The target was region 4 of a sigma-70 factor from Selenomonadaceae, a member of the protein family that directs bacterial RNA polymerase to promoters. Its binding site was largely helical, with leucines and isoleucines lying among acidic and basic side chains.

Target sequence: MDENIALIDIIAGDAGFPEDIIADAELLSALLRELAQLDARERRMLELVSTVSEREAAKQMGIPRNTFAYQWAQLRERLAQKLKDYR

The starting design was a minibinder of 82 residues: HNLEYLLSQSGLHRLFNIIKRVYSKNKGNPKSKELAKEFEKIAAEAEKVFAIPDLSDEEKVKAINGVIKLAEILLRIREINA

Here is the predicted structure of the unmutated complex.
Amino acid sequence: MDENIALIDIIAGDAGFPEDIIADAELLSALLRELAQLDARERRMLELVSTVSEREAAKQMGIPRNTFAYQWAQLRERLAQKLKDYR
Amino acid sequence: HNLEYLLSQSGLHRLFNIIKRVYSKNKGNPKSKELAKEFEKIAAEAEKVFAIPDLSDEEKVKAINGVIKLAEILLRIREINA
């Protein structure tokens, strides 16, 4: 089944405008699709960024703190670029 | 038109609310109980950040990180429940 159709049904629920619901479903579906494509290292980075400090995350990955910050910012930017077409 | 949508406070808040709505339709499955606990913990922290009227750059980065992580957890829950 088309992932966007399933998300539209869930998001539509008991509220929302048709155009906003479709755009919201497309945006979320695109984000989920990009996250499903992350490799193991990128998934580890994402897991750490929301559970421990940046210093601790870098330590656990065995890289300098500023290197972790740079690589995480690059991943965020890549996600944002993939999503900009979905308004 | 680069990061403006993803980095805007209102755009992030809208995305956060959509993620929560989809999560609520998926949260009752015992197989994903531990992921649901993690989701709710991170969502509670994100809720506090979005209660701030004008986010600083640091707070916005925190909000972005939280939203991306919540989406990843939602993906994992949906994979388990599929």

Each round compared a variant with the template, meaning the best design up to that point. All structures, and all judgments of whether binding rose, fell or held steady, were computed rather than measured.

## Round 1: L3S

Leu3, in the binder's opening loop, rested against target Glu77 and Ala80. On this prediction, replacing it with serine would make binding no different, and the template was kept. Ser3 found no steady partner, and binder Ile68 lost its contact with target Arg76, so these contacts seemed to contribute little.

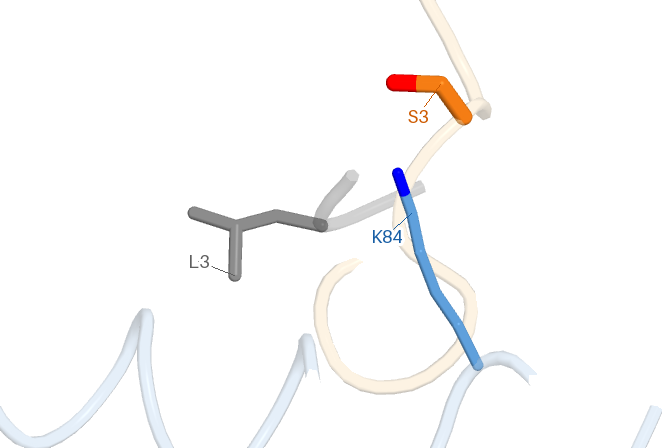
L3S near target Lys84, with the old binder laid onto the new pose, the old side chain in gray, the new in orange and target residues in blue. The close-ups each come from a single predicted structure, whose polar contacts are dashed; the text follows the consensus of the predictions, so the two can differ.

## Round 2: R14I

Arg14, in the binder's first helix, formed salt bridges with target Asp20 and Asp24 and packed against the latter. Modeling suggested that isoleucine here greatly loosened binding, and it was not adopted. The variant could not be placed reliably on the target. A short hydrocarbon side chain probably left the two carboxylates without a compensating charge.

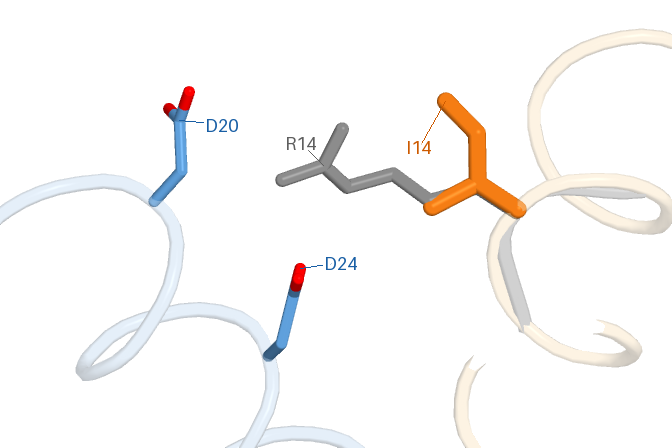
R14I laid onto the earlier design's pose, with target Asp20 and Asp24.

## Round 3: E72Q

Glu72, in the binder's third helix, lay against target Leu46. Its replacement by glutamine was predicted to disfavor binding strongly, and the template stood. No dependable pose emerged. Glutamine keeps the shape of glutamate while removing its charge, and the contact with leucine did not explain so large an effect.

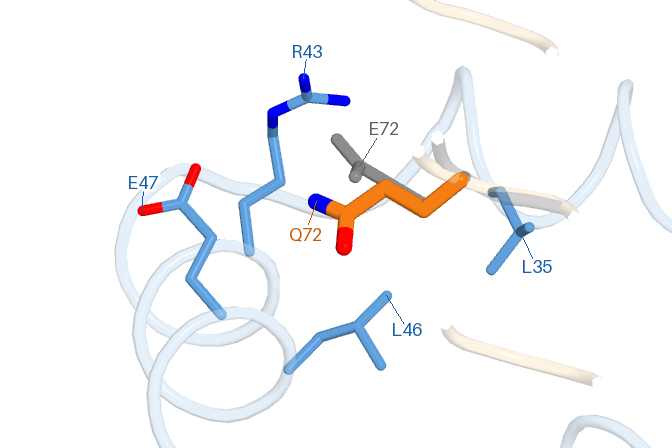
E72Q with target Leu35, Arg43, Leu46 and Glu47.

## Round 4: I68E

Ile68, also in the binder's third helix, packed against target Leu46, Arg76 and Leu79. By the calculation, glutamate would make binding far weaker, so isoleucine stayed. The variant's placement was uncertain. The likely cost was stripping water from a carboxylate between leucines, which the nearby arginine apparently could not repay.

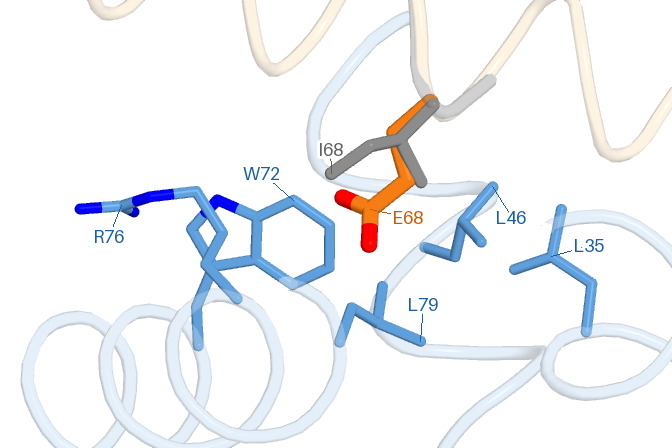
I68E laid onto the earlier design's pose, with target Leu46, Arg76 and Leu79.

## Round 5: G11K

Gly11, in the binder's first helix, had no steady contact with the target. The modeled complex suggested that lysine tightened binding, and this variant became the template.

Lys11 lay along target Leu27 and hydrogen-bonded to the target backbone at Leu83, Lys84 and Tyr86. Binder Arg14 also gained a hydrogen bond to the backbone of target Arg87. Carbonyl groups at the end of a helix often lack partners, and lysine probably suited this spot by offering them an ammonium group while its methylenes covered the leucine.

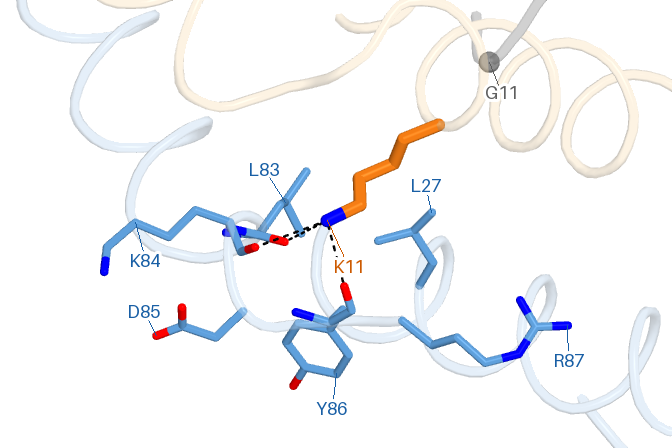
G11K with target Leu27, Leu83, Lys84, Tyr86 and Arg87.

## Round 6: I19R

Ile19 of the binder's first helix sat against target Leu28. Arginine at this position heavily disfavored predicted binding and was not carried forward. No trustworthy model of the complex resulted. A long, charged side chain was presumably a poor substitute where one aliphatic group had met another.

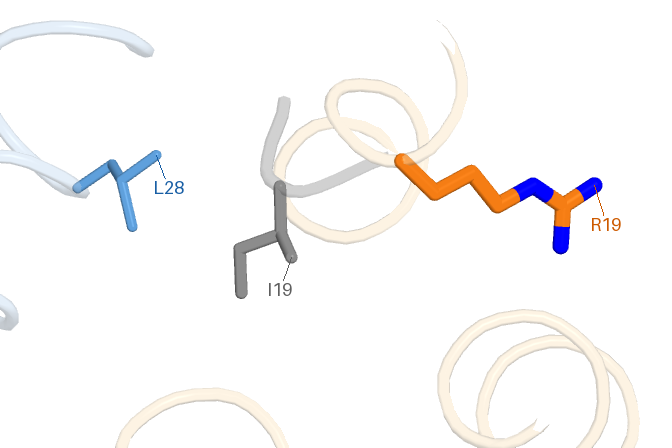
I19R laid onto the earlier design's pose, with target Leu28.

## Round 7: N65D

In the template, Asn65 of the binder's third helix only grazed target Trp72 and Arg76. On this prediction, aspartate would make binding stronger, and the replacement joined G11K in the template.

Asp65 packed against target Trp72, accepted a hydrogen bond from it and formed a salt bridge with target Arg76. With almost no change in size, the gain probably came from the carboxylate, which can engage an indole NH and a guanidinium group together.

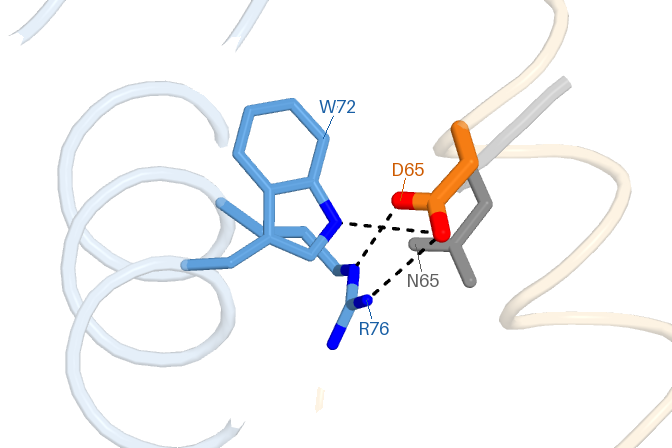
N65D with target Trp72 and Arg76.

## Round 8: R78E

Arg78, late in the binder's third helix, brushed target Glu3 and Leu7. The model suggested that reversing its charge did not change binding, and the template was retained. Glu78 sat near the like charge of target Glu3. Binder Glu79 gained a salt bridge with target Arg43, while binder Val22 lost contact with target Leu28. These changes may have been small or may have canceled.

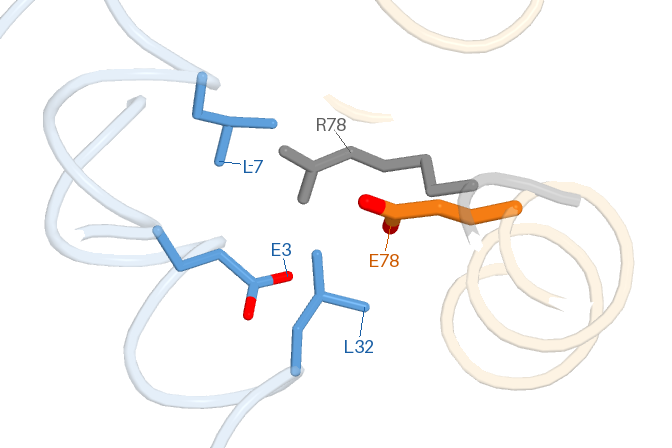
R78E with target Glu3, Leu7 and Leu32.

## Round 9: K11Q/R78I

Binder Lys11 had contacted target Leu27 and the backbone near the target's C terminus, whereas binder Arg78 had only skimmed target Glu3 and Leu7. Replacing them with glutamine and isoleucine disfavored computed binding, and neither was kept.

Gln11 made only glancing contact with target Leu27 and Arg87, as did Ile78 with target Leu32, and binder Leu6 parted from target Lys84. Loss of the lysine's hydrogen bonds was the likelier cause, although this round did not separate the replacements.

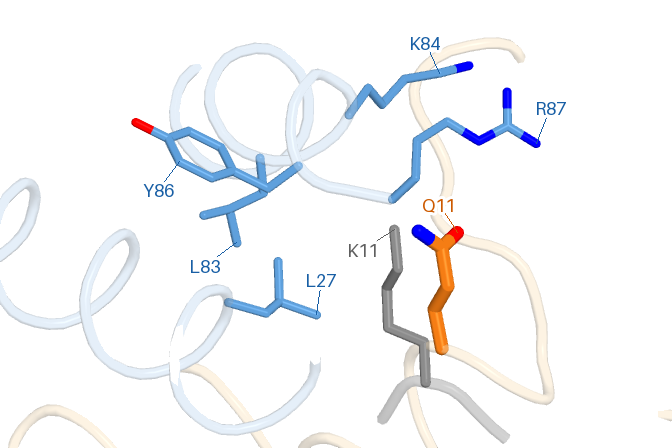
K11Q with target Leu27, Leu83, Lys84, Tyr86 and Arg87.

## Round 10: L3E/K69N

Binder Leu3 now lay against target Arg76 and Glu77. Lys69, in the binder's third helix, packed against target Val49 and Ser50 and hydrogen-bonded to the valine's backbone. The paired replacements were predicted to leave binding about the same, so the template stayed.

Glu3 had no lasting contact, and Asn69 kept only target Ser50. Binder Tyr5 met target Glu77, while binder Leu6 and Val22 lost target Lys84 and Ile11, respectively. The hydrogen bond from Lys69 thus appeared dispensable.

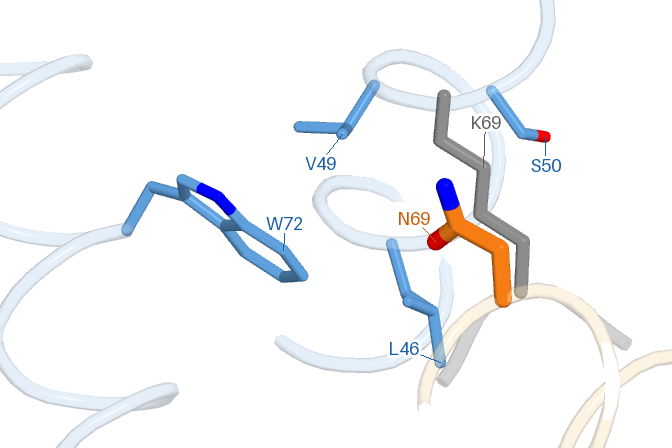
K69N with target Leu46, Val49, Ser50 and Trp72.

## Round 11: A71I

Ala71, in the binder's third helix, pressed its methyl group against target Leu31. Modeling suggested that isoleucine loosened binding severely, and alanine was retained. The variant had no reliable bound arrangement. Since both residues are nonpolar, size was the probable obstacle, with too little room for a branched side chain between closely packed helices.

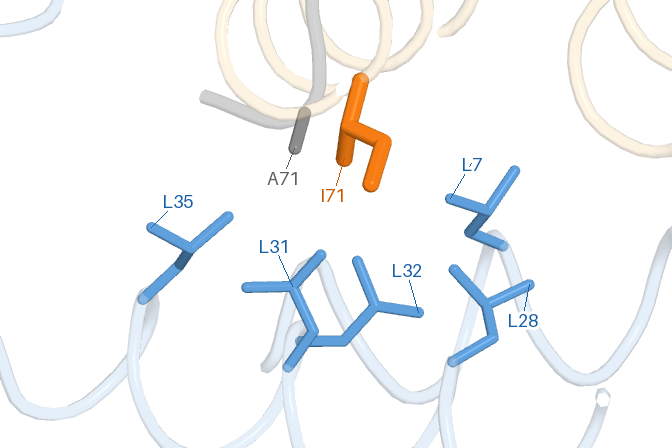
A71I with target Leu7, Leu28, Leu31, Leu32 and Leu35.

## Round 12: I18M/E72F

Ile18, in the binder's first helix, contacted target Ile11, Asp24 and Leu28, and binder Glu72 contacted target Leu46. Together, methionine and phenylalanine at these positions favored predicted binding, and both entered the template.

Met18 reached target Ile10, Asp24, Ala25 and Leu28, while Phe72 spread across target Leu35, Arg43, Leu46 and Glu47. Binder Lys25 gained a hydrogen bond to the backbone of target Ile10, binder Ile42 met target Ser50, and binder Glu79 formed a salt bridge with target Arg43. Binder Val22 lost target Leu7 and Ile11. A flexible thioether and a broad ring may have fitted the surface more fully, but neither could be credited alone.

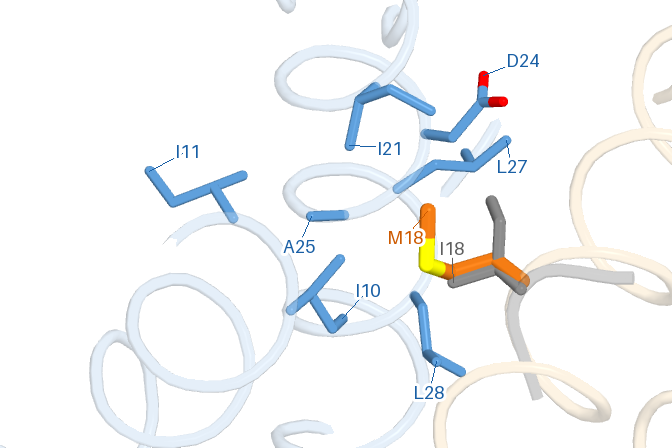
I18M with target Ile10, Ile11, Asp24, Ala25 and Leu28.

## Round 13: F72R

Binder Phe72 covered target Leu35, Arg43, Leu46 and Glu47. On this prediction, arginine would make binding no different, and phenylalanine remained. Arg72 touched only target Leu46, and the contacts just gained by binder Ile42 and Glu79 disappeared. The ring therefore seemed inessential. The preceding gain might have reflected Met18 or removal of the glutamate, although glutamine's poor showing in round 3 argued against a simple charge rule.

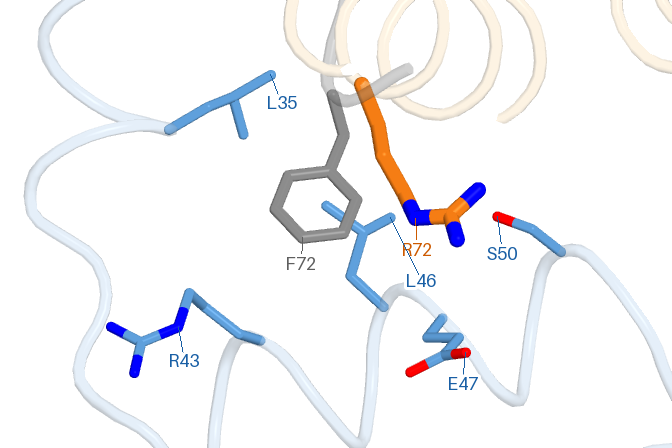
F72R with target Leu35, Arg43, Leu46, Glu47 and Ser50.

## Round 14: L3F

In this template, binder Leu3 leaned on target Arg76. The modeled complex suggested that phenylalanine did not change binding, and it was not adopted. Phe3 touched both Arg76 and Glu77 of the target. With small, acidic and aromatic residues all tolerated, this loop position was probably peripheral.

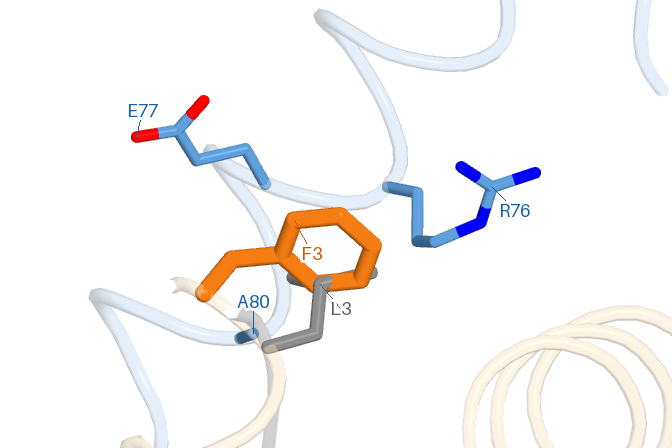
L3F with target Arg76, Glu77 and Ala80.

## Round 15: V61L

Val61, in the binder's third helix, also rested on target Arg76. Leucine had a neutral influence on computed binding, leaving the template unchanged. Leu61 kept the same partner. Binder Glu38 gained contact with target Thr51, and binder Lys25 lost its hydrogen bond to target Ile10. The extra carbon apparently found little more to bury.

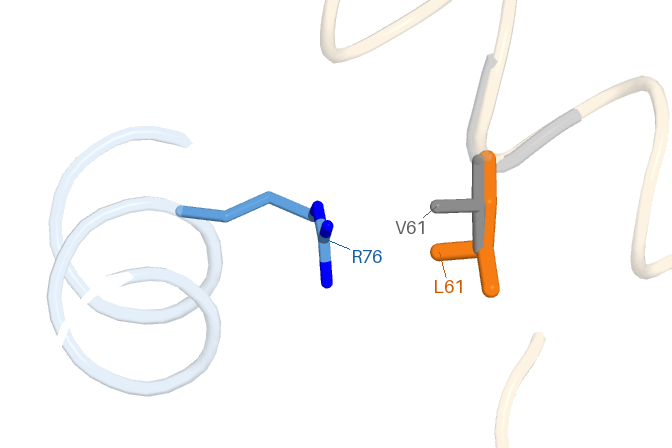
V61L with target Arg76.

## Round 16: I68M/R78V

Binder Ile68 lay among target Leu46, Arg76 and Leu79, and binder Arg78 now touched target Ile5. By the calculation, methionine and valine would leave binding much as it was, and neither was carried forward.

Met68 contacted target Trp72, Leu75, Arg76 and Leu79, while Val78 had no steady partner. Binder Met18 and Arg21 gained target Ile11, binder Val22 regained target Leu7, and binder Lys69 lost target Ser50. Set beside round 4, this suggested that position 68 needed nonpolar character more than a particular shape.

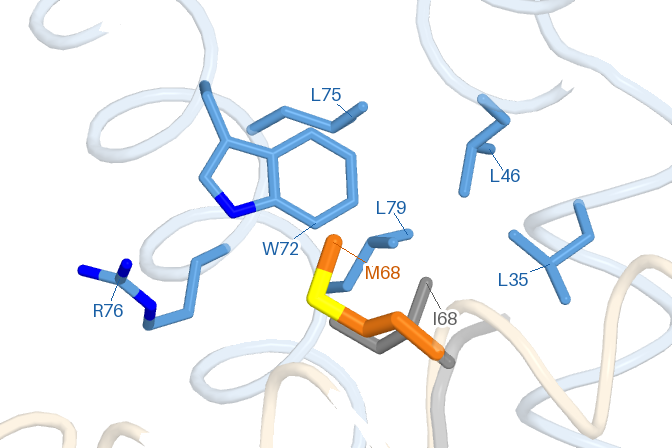
I68M with target Leu46, Trp72, Leu75, Arg76 and Leu79.

## Round 17: R76N

The binder's own Arg76, in its third helix, scarcely reached target Arg43 and Glu47. The model indicated no change in binding with asparagine, and the template stood. Asn76 kept a faint contact with target Arg43, and binder Ile42 lost target Ser50. The arginine had formed no salt bridge, so there was probably little to lose.

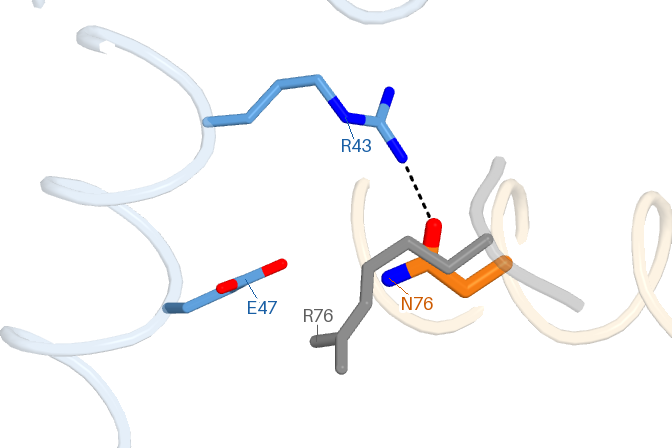
R76N with target Arg43 and Glu47.

## Round 18: S56T/R78I

Ser56, in a binder loop, had no steady target contact, and binder Arg78 lay against target Ile5. The two replacements together were neutral for predicted binding and were not kept.

Thr56 remained unengaged, and Ile78 grazed target Leu32. Binder Arg21 and Val22 picked up target Ile11 and Leu7, respectively, while binder Lys25 lost its hydrogen bond to the target backbone. Tolerance of Ile78 here pointed further toward K11Q as the cause of the decline in round 9.

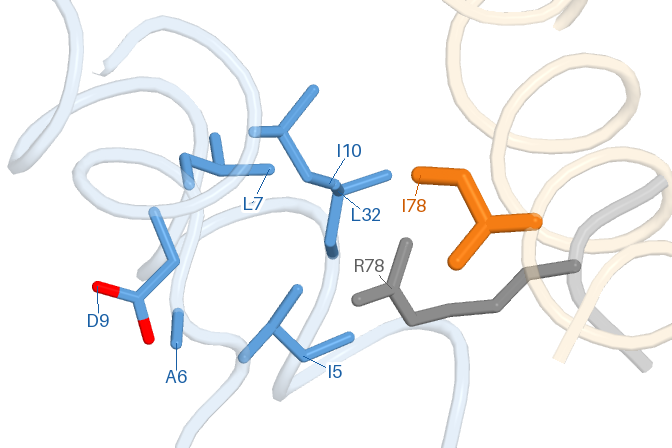
R78I with target Ile5, Leu7 and Leu32.

## Round 19: R76K

Binder Arg76, in marginal contact with target Arg43 and Glu47, was replaced by lysine. On this prediction, binding would be no different, and the template was retained. Lys76 just reached target Glu47, and binder Ile42 again lost target Ser50. Neither charge nor length seemed to matter much here.

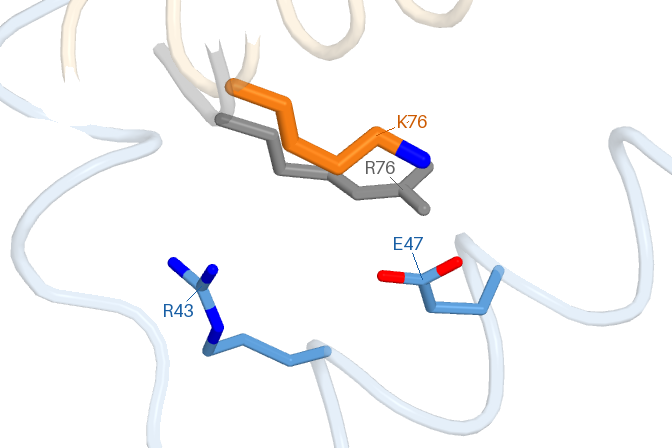
R76K with target Arg43 and Glu47.

## The resulting design

The best design was the template from round 12, carrying G11K/I18M/N65D/E72F. It ranked far above the start in predicted binding, and its interface was modeled with confidence.

Final sequence: HNLEYLLSQSKLHRLFNMIKRVYSKNKGNPKSKELAKEFEKIAAEAEKVFAIPDLSDEEKVKAIDGVIKLAFILLRIREINA

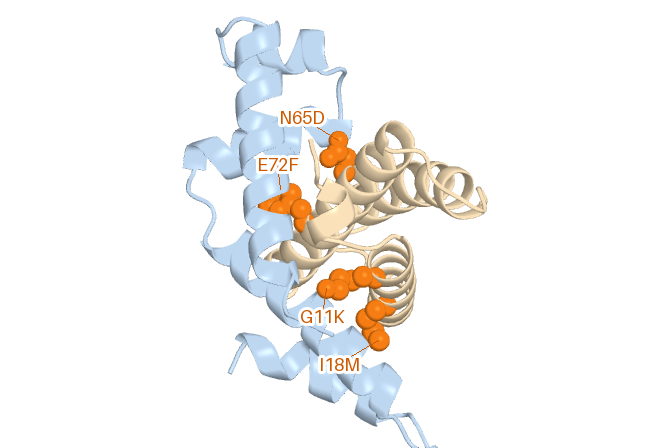
The whole final complex, with the target in pale blue, the binder in pale orange and the side chains that differ from the start as orange spheres.

The predictions favored a nonpolar core supplied by the binder's first and third helices. This meant an aliphatic residue at position 19 against target Leu28, isoleucine or methionine at 68 against target Leu79, and a small alanine at 71 against target Leu31. Methionine at 18 and phenylalanine at 72 were favored as a pair, although arginine served about as well at 72.

Around that core, they favored charged side chains with well-placed partners: binder Lys11 at the target's C-terminal backbone, binder Arg14 at target Asp24, and binder Asp65 at target Trp72 and Arg76. Binder positions 3, 56, 61, 69, 76 and 78 appeared tolerant but offered no gain. The changes to avoid, on these predictions, were a charge in the core at 19 or 68, added bulk at 71, loss of the basic residue at 14 and probably at 11, and, for reasons the contacts left open, glutamine at 72.